Interviewer: What surface does this minibinder cover?

Designer: A largely helical patch on an MGMT family protein from Marinomonas, where hydrophobic side chains lie between glutamates on one side and amides on the other. All structures and changes in binding here come from computation, not measurement.

Interviewer: The target sequence is MTNQAIDNFKSQVFLILNNVPRGECIAYGELAALAGFPNHARQVGAMMKNLPKDTNLPWHRVVNARKRISFPENTEGYLRQKEKLEQEGWVIIGTKLAMKTD

The 87-residue starting binder is DSDEEIKKILKRVKRLLRLLRRAIAQGSSKSTIKAFIRIVRNMLENVYKKIGGKSDEAKKKFEELVKELLELAKEFLEAYLDEEEED

In silico complex, binder last:
């Protein structure tokens, strides 16, 4: 993958993610595929991990294919993501986004 | 490419079109909307190259999504032309 292709992939991932509405979620692999690069879930995961702590990008809406938070329970990342998802009406059971309250 | 693979790609297009429709409705920038349209167009062009030999169901779905993209692009273009500003 060229440097230009990497930059394009990142910008398309950020564009799409920034437009995933409050109260919705998207899997790493689906986000990569919508950005035109299927089978790049790991790279999307790396992008999320490398975001600045003060980002306005809604990284908390990105989950794994089983609709689970990827961080181990009770880690800092898990607690941050869980809190943000709960603020958007998700009920989290373990790591699973089980249901939404509206 | 199998009929099932094409249908999976068309589901992705459908999700992108829903996001595009929301972006337009919430007044996203023209550059954001143009970027969305480009992503959808590119994905549909790839499907077009592969749609020969696929089921009538897949072909009909493809045609529906192309029409939806064109409708959204037309609505955006008309709004853009009505807002012709020199800023």
């Amino acid at each position: 993958m060229t440097n230009q292709a990497i930059d394009n992939f990142k910008s398309q991932v950020f564009l799409i993610l920034n437009n995933v509405p409050r109260g919705e979620c998207i899997a790493y692999g689906e986000l990569a595929a919508l950005a035109g690069f299927p089978n790049h879930a790991r790279q999307v995961g790396a992008m999320m991990k490398n975001l600045p702590k003060d980002t306005n990008l809604p990284w908390h809406r990105v989950v794994n294919a089983r609709k689970r938070i990827s961080f181990p329970e009770n880690t800092e990342g898990y607690l941050r993501q869980k809190e943000k998802l709960e603020q958007e009406g998700w009920v989290i059971i373990g790591t699973k986004l089980a249901m939404k309250t509206d | 490419d199998s009929d099932e693979e094409i249908k999976k790609i068309l589901k992705r297009v459908k999700r992108l079109l829903r996001l595009l429709r929301r972006a337009i409705a919430q007044g996203s920038s023209k550059s954001t909307i143009k970027a969305f349209i480009r992503i959808v167009r590119n994905m549909l062009e790839n499907v077009y190259k592969k749609i020969g030999g696929k089921s009538d169901e897949a072909k009909k779905k493809f045609e529906e999504l192309v029409k939806e993209l064109l409708e959204l692009a037309k609505e955006f273009l008309e709004a853009y032309l009505d807002e012709e500003e020199e800023d």

That is our incumbent, the best design so far, and each variant edits the incumbent. What happens with Arg15→Val/Leu16→Phe/Phe36→Ile?

Designer: In the binder's first helix, Arg15 forms a salt bridge with target Glu30, hydrogen-bonds to the Cys25 backbone and lies against Ile26 and Leu34. Binder Leu16 touches target Ile16 and Leu34, while Phe36, in the second helix, covers target Leu15, Ile16 and Asn19. The variant scores far below the incumbent. No reliable binding arrangement emerges, and the three effects cannot be separated.

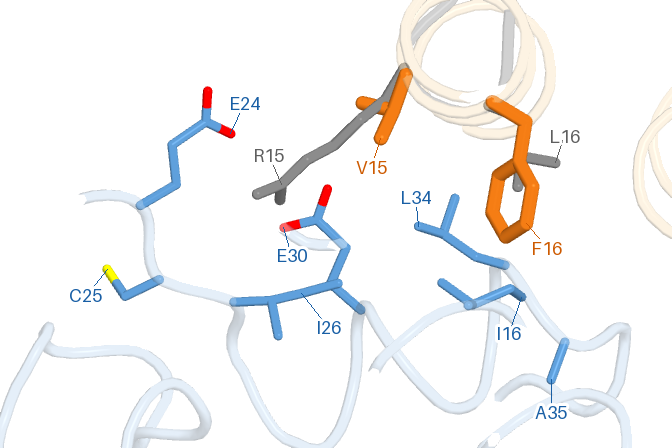
Arg15→Val/Leu16→Phe overlaid on the incumbent's pose near target Ile16, Glu30 and Leu34, with old side chains gray, new ones orange and target residues blue. Dashes in these pictures mark polar contacts in a single prediction; the text counts only contacts that most of the models share.

Interviewer: What about Leu16→Val?

Designer: Leucine spans target Ile16 and Leu34. With valine, predicted affinity is lower. It reaches only Leu34, and neighboring contacts shift, suggesting that it is too short to fill this hydrophobic space.

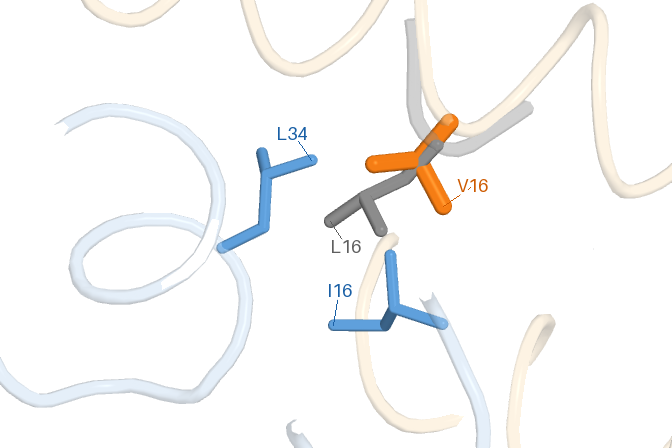
Leu16→Val beside target Ile16 and Leu34.

Interviewer: And Arg22→Gln/Ala35→Met/Phe36→Leu?

Designer: Binder Arg22 rests on target Pro21 and pairs with Glu24; binder Ala35 and Phe36 both meet target Leu15. This combination is predicted to bind far more weakly. Its placement is uncertain. A lost charge pair or crowding by methionine could contribute, but no edit is isolated.

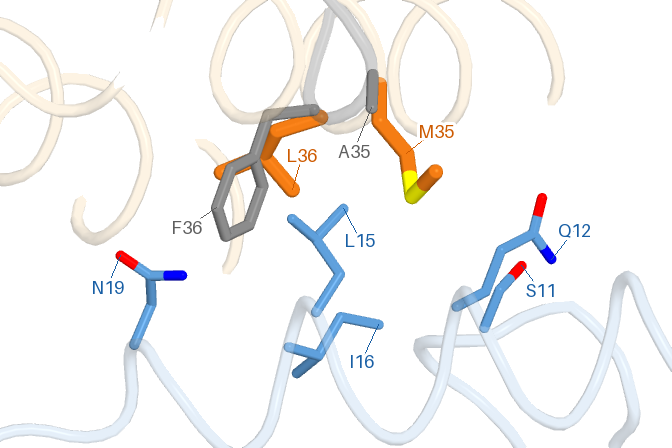
Ala35→Met/Phe36→Leu overlaid on the incumbent's pose near target Leu15, Ile16 and Asn19.

Interviewer: How does Arg18→Lys fare?

Designer: The arginine, in the first helix, forms a salt bridge with target Glu24. The variant scores about level with the incumbent, which stays. Lysine makes no lasting contact, so that bridge seems to contribute little.

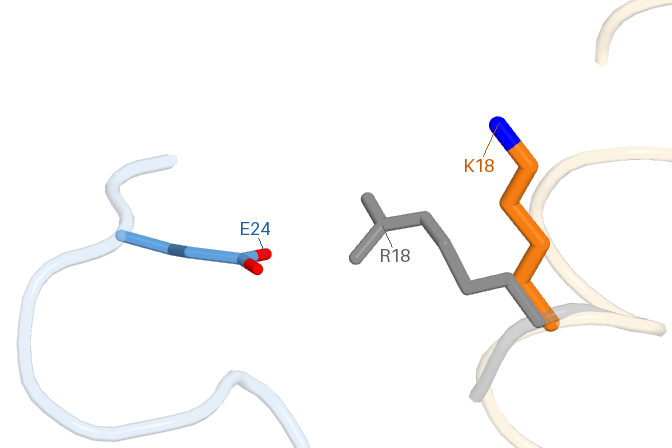
Arg18→Lys with target Glu24.

Interviewer: What does Leu16→Ile/Gln26→Arg/Ser28→Thr do?

Designer: Leu16 sits against target Ile16 and Leu34, binder Gln26 has no consistent partner, and the binder's loop residue Ser28 grazes target Asn19. Together the edits are expected to reduce affinity greatly. All three positions keep their contact patterns, while binder Arg15 loses target Leu34 and binder Ile39 gains target Ile16. Those small shifts don't explain so large a drop.

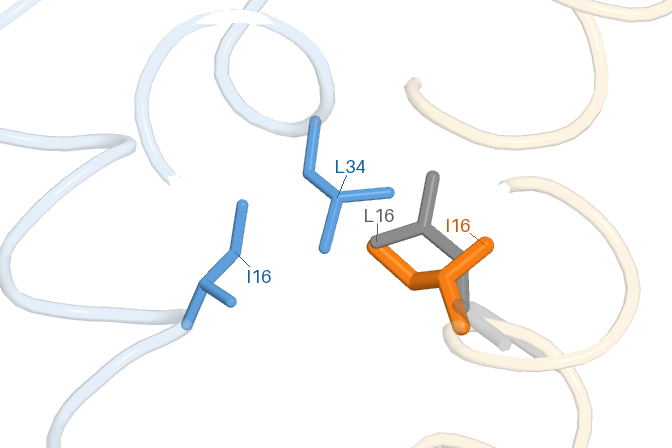
Leu16→Ile beside target Ile16 and Leu34.

Interviewer: And Phe36→Leu/Ser55→Ala/Leu77→Lys?

Designer: Phe36 covers target Leu15, Ile16 and Asn19; the other two, in a loop and the third helix, have no stable target contacts. Predicted affinity is much lower. Leu36 retains only target Leu15, though binder Ile39 picks up target Ile16. Reduced coverage might matter, but so might an effect of the other edits on the binder's fold.

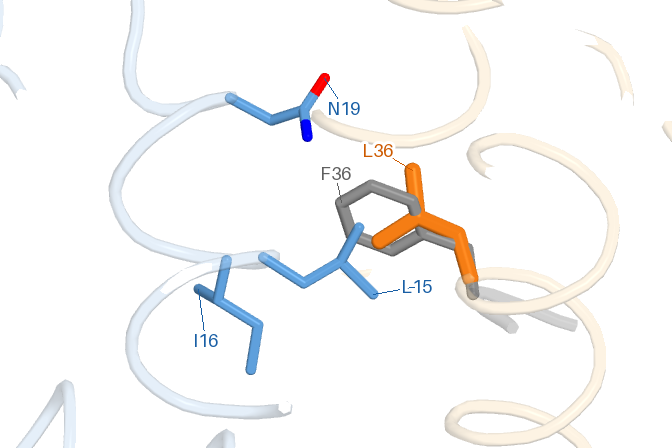
Phe36→Leu with target Leu15, Ile16 and Asn19.

Interviewer: What comes of Arg12→Val/Arg15→Asp/Leu19→Trp?

Designer: Along the first helix, Arg12 lies on target Ala33 and Leu34, Arg15 pairs with target Glu30, and Leu19 brushes target Ile16, Asn19 and Pro21. The variant scores far below the incumbent and cannot be placed reliably. Aspartate facing the target's glutamates is one plausible cause, since like charges repel.

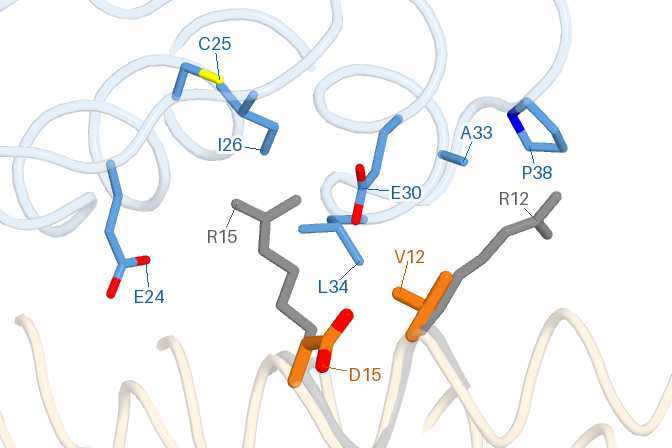
Arg12→Val/Arg15→Asp overlaid on the incumbent's pose near target Glu24, Glu30, Ala33 and Leu34.

Interviewer: How about Ile39→Thr?

Designer: This second-helix isoleucine leans against target Gln12. The edit is expected to reduce affinity sharply. Threonine hydrogen-bonds to that glutamine, and binder Arg15 loses its packing against target Glu30. The new bond probably cannot repay the loss of nonpolar bulk, as polar groups must give up water to pair.

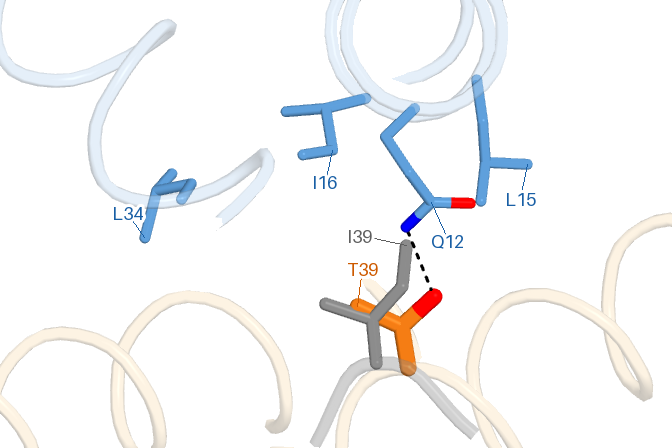
Ile39→Thr among target Gln12, Leu15, Ile16 and Leu34.

Interviewer: And Arg12→Gln/Arg15→Gln/Ile39→Val?

Designer: Both arginines touch target Leu34 and its neighbors, and Ile39 meets target Gln12. The variant is predicted to bind much more weakly. It sits differently, with binder Gln12 on target Leu15, binder Gln15 hardly engaged, and binder Val39 on target Asn19 and Val20. Losing the arginines' contacts may free it to move.

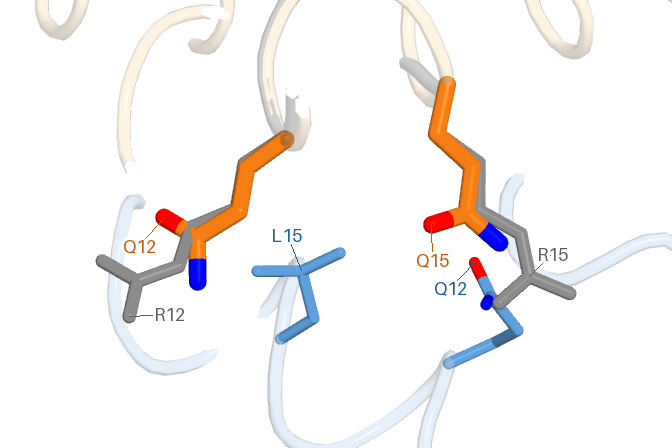
Arg12→Gln/Arg15→Gln near target Gln12 and Leu15, with the incumbent overlaid on the variant's pose.

Interviewer: What about Arg12→Glu alone?

Designer: Arginine covers target Ala33 and Leu34. With glutamate, predicted affinity is far lower. The binder again changes position, and Glu12 only skims target Leu15. A shorter, negative side chain presumably suits a nonpolar patch near target Glu30 poorly.

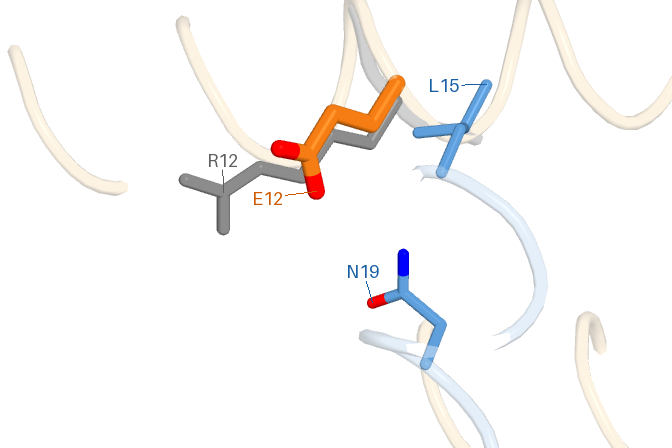
Arg12→Glu near target Leu15 and Asn19, with the incumbent overlaid on the variant's pose.

Interviewer: What happens with Ala23→Gly?

Designer: This first-helix alanine makes only glancing contact with target Asn19. The variant scores far below the incumbent, with no dependable pose. So faint a contact hardly accounts for that; glycine's flexibility may destabilize the helix.

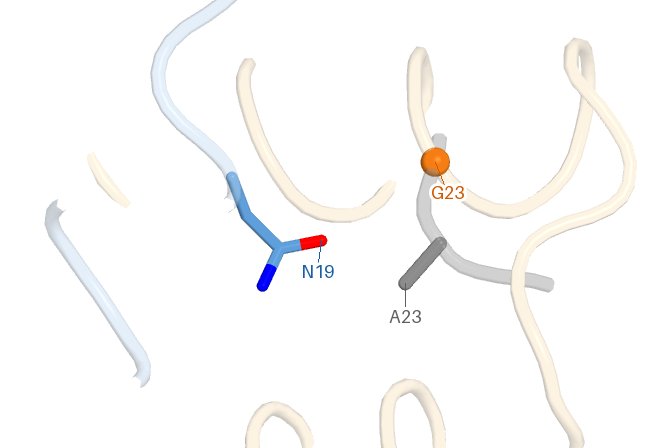
Ala23→Gly with target Asn19.

Interviewer: And Arg18→Glu?

Designer: That reverses the charge paired with target Glu24. Predicted affinity is essentially unchanged, and the incumbent stays. Glu18 finds no regular partner, and binder Arg15 loses its packing against target Glu30. As with lysine, the bridge from position 18 appears dispensable.

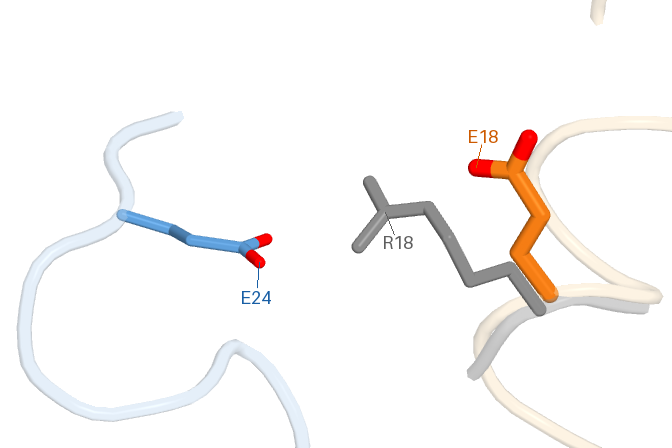
Arg18→Glu with target Glu24.

Interviewer: How does Leu16→Trp fare?

Designer: Leucine nestles against target Ile16 and Leu34. The tryptophan variant is predicted to bind far more weakly, and no convincing complex forms. Its double ring is probably too large for the space that valine seems to underfill.

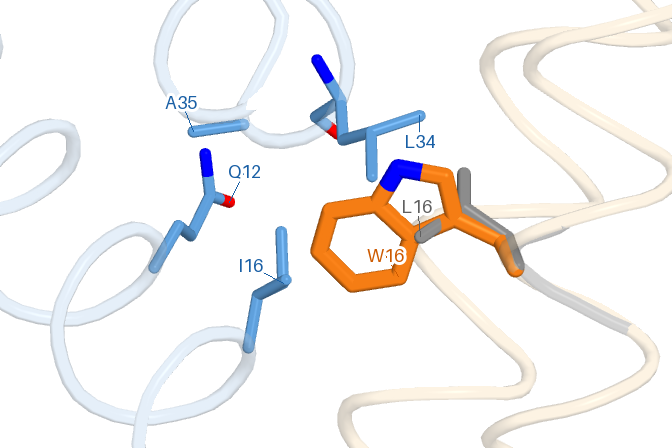
Leu16→Trp overlaid on the incumbent's pose near target Gln12, Ile16, Leu34 and Ala35.

Interviewer: And Leu16→Asp?

Designer: The same two hydrophobic contacts are at stake. This edit is expected to reduce affinity greatly, and it leaves the pose unresolved. Burying a charge against nonpolar side chains likely costs hydration without offering a partner in return.

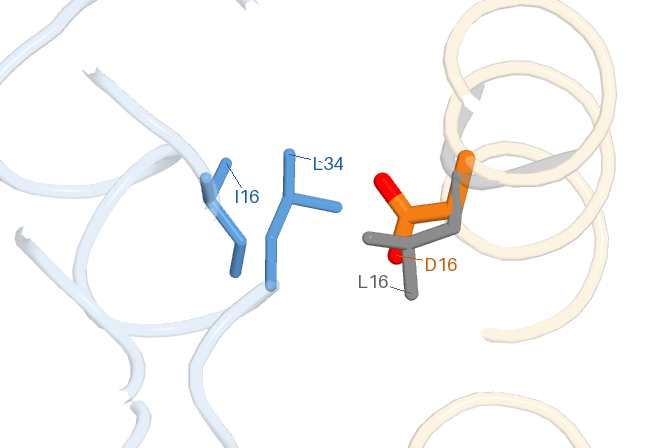
Leu16→Asp overlaid on the incumbent's pose near target Ile16 and Leu34.

Interviewer: What does Arg15→Gln/Ser28→Pro/Phe36→Asn do?

Designer: Arg15 engages target Cys25, Ile26, Glu30 and Leu34; Ser28 grazes target Asn19; and Phe36 covers target Leu15, Ile16 and Asn19. The variant scores far below the incumbent. Its contacts cannot be assigned with confidence. Lost charge, lost hydrophobic surface and a constrained loop could each contribute.

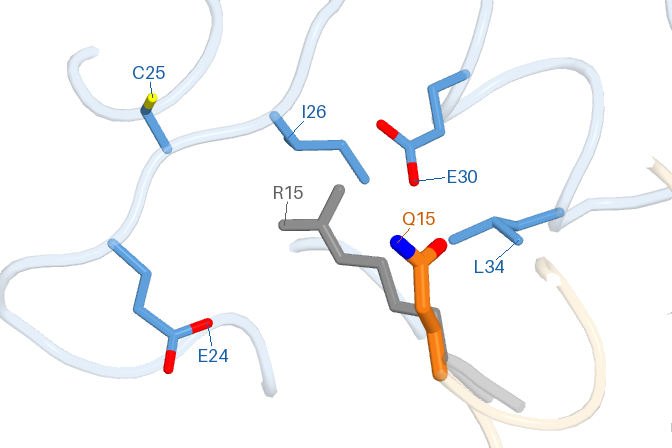
Arg15→Gln overlaid on the incumbent's pose near target Cys25, Ile26, Glu30 and Leu34.

Interviewer: What about Thr32→Gln?

Designer: This second-helix threonine touches target Leu15. The variant scores above the incumbent and takes its place. Glutamine keeps that contact, while binder Arg22 loses its salt bridge to target Glu24. A longer polar side chain may suit this amide-rich edge, but the contacts don't explain the gain.

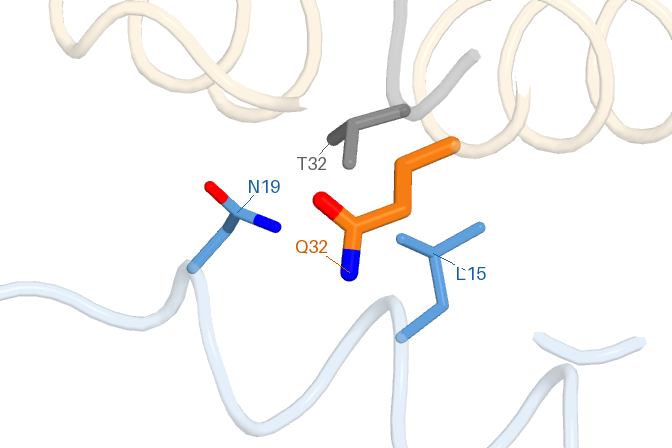
Thr32→Gln with target Leu15 and Asn19.

Interviewer: With Gln32 carried forward, what comes of Arg12→Trp/Arg22→His/Phe36→Leu?

Designer: In this incumbent, Arg12 lies on target Ala33 and Leu34, Arg22 on target Pro21, and Phe36 on target Leu15 and Asn19. The variant is predicted to bind more tightly, so all three edits are kept. Those contacts persist, and Trp12 also reaches target Pro38. Binder Ala23 now rests against target Asn19, while binder Ser28 and Gln32 gain hydrogen bonds to target Asn19 and Asn18, respectively. The broad ring may suit the nonpolar patch, and the polar edge may seat better, but no single edit can take the credit.

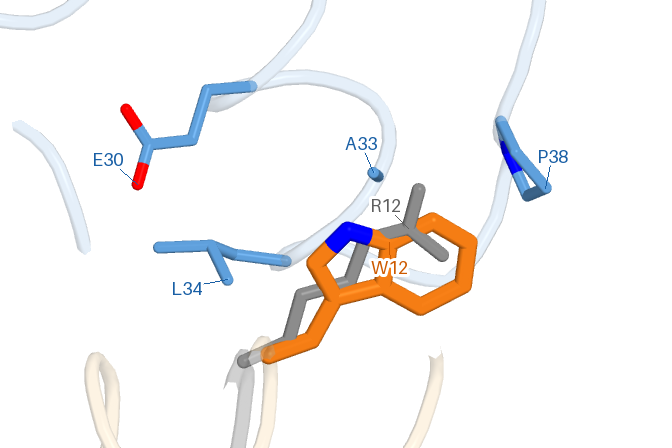
Arg12→Trp with target Glu30, Ala33, Leu34 and Pro38.

Interviewer: And Leu19→Ile?

Designer: The leucine now contacts target Val20. This edit is expected to enhance affinity, and it joins the incumbent. Isoleucine lies against target Asn19 instead, and binder Leu36 gains target Ile16. The two side chains are the same size, so branching nearer the backbone probably improves the fit.

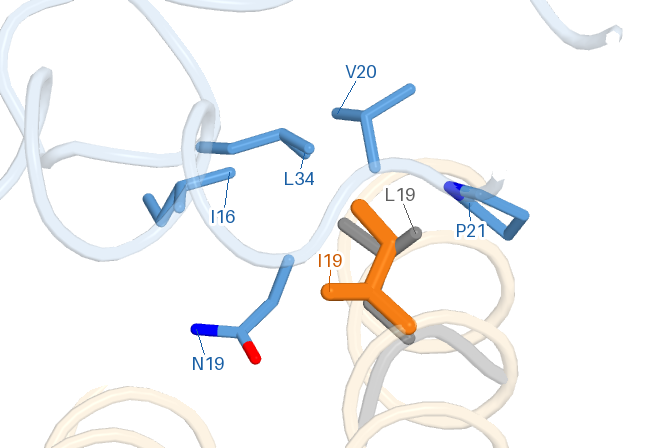
Leu19→Ile among target Ile16, Asn19, Val20 and Pro21.

Interviewer: How does Gln32→Glu fare?

Designer: Glutamine touches target Leu15 and hydrogen-bonds to Asn18 and Asn19. Predicted affinity is about the same, so Gln32 stays. Glutamate preserves all three contacts, plausibly because it has similar reach and can also accept hydrogen bonds.

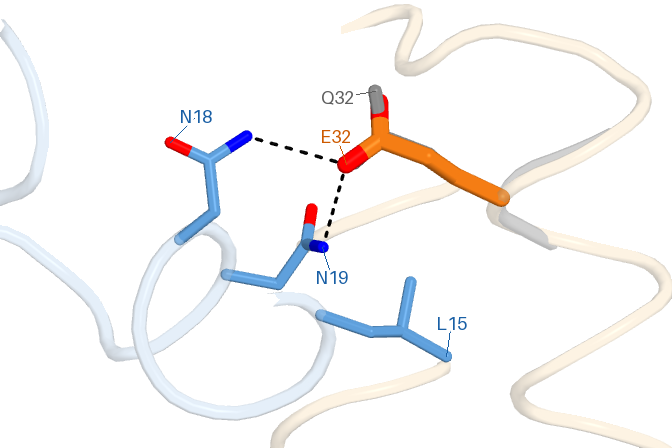
Gln32→Glu with target Leu15, Asn18 and Asn19.

Interviewer: Which design is best overall?

Designer: The one carrying Arg12→Trp/Leu19→Ile/Arg22→His/Thr32→Gln/Phe36→Leu. It scores far above the start, and its interface is predicted with confidence.

Its sequence is DSDEEIKKILKWVKRLLRILRHAIAQGSSKSQIKALIRIVRNMLENVYKKIGGKSDEAKKKFEELVKELLELAKEFLEAYLDEEEED

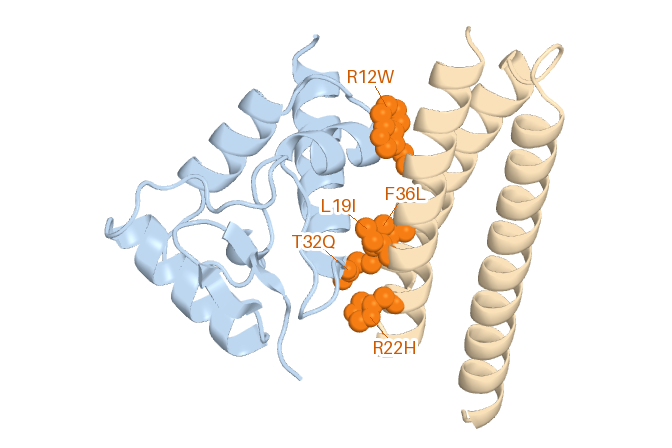
The whole final complex, with the target pale blue, the binder pale orange and side chains that differ from the start as orange spheres.

Interviewer: What does this target want from a binder?

Designer: The predictions favor a closely fitted hydrophobic center over target Leu15, Ile16 and Leu34. On the binder, that means leucine at 16, isoleucine at 39 and phenylalanine or leucine at 36, though leucine there scores well in only one combination. Binder Met43 also touches target Leu34, but is never varied.

On the acidic side, they favor keeping binder Arg15, which in the final model bridges target Glu24 and Glu30 and bonds to the Cys25 backbone. Every variant replacing it scores far below the incumbent, although each includes other edits. Binder position 12 seems to need a long or broad side chain over target Ala33 and Leu34, while 18 tolerates either charge.

Around target Asn18 and Asn19, they favor binder Ile19 and Ala23 for packing, and glutamine or glutamate at 32 for hydrogen bonding, alongside binder Gln26 and Ser28. They argue against shrinking, enlarging or charging position 16, and against glutamate at 12, glycine at 23 and threonine at 39, even though that threonine adds a hydrogen bond.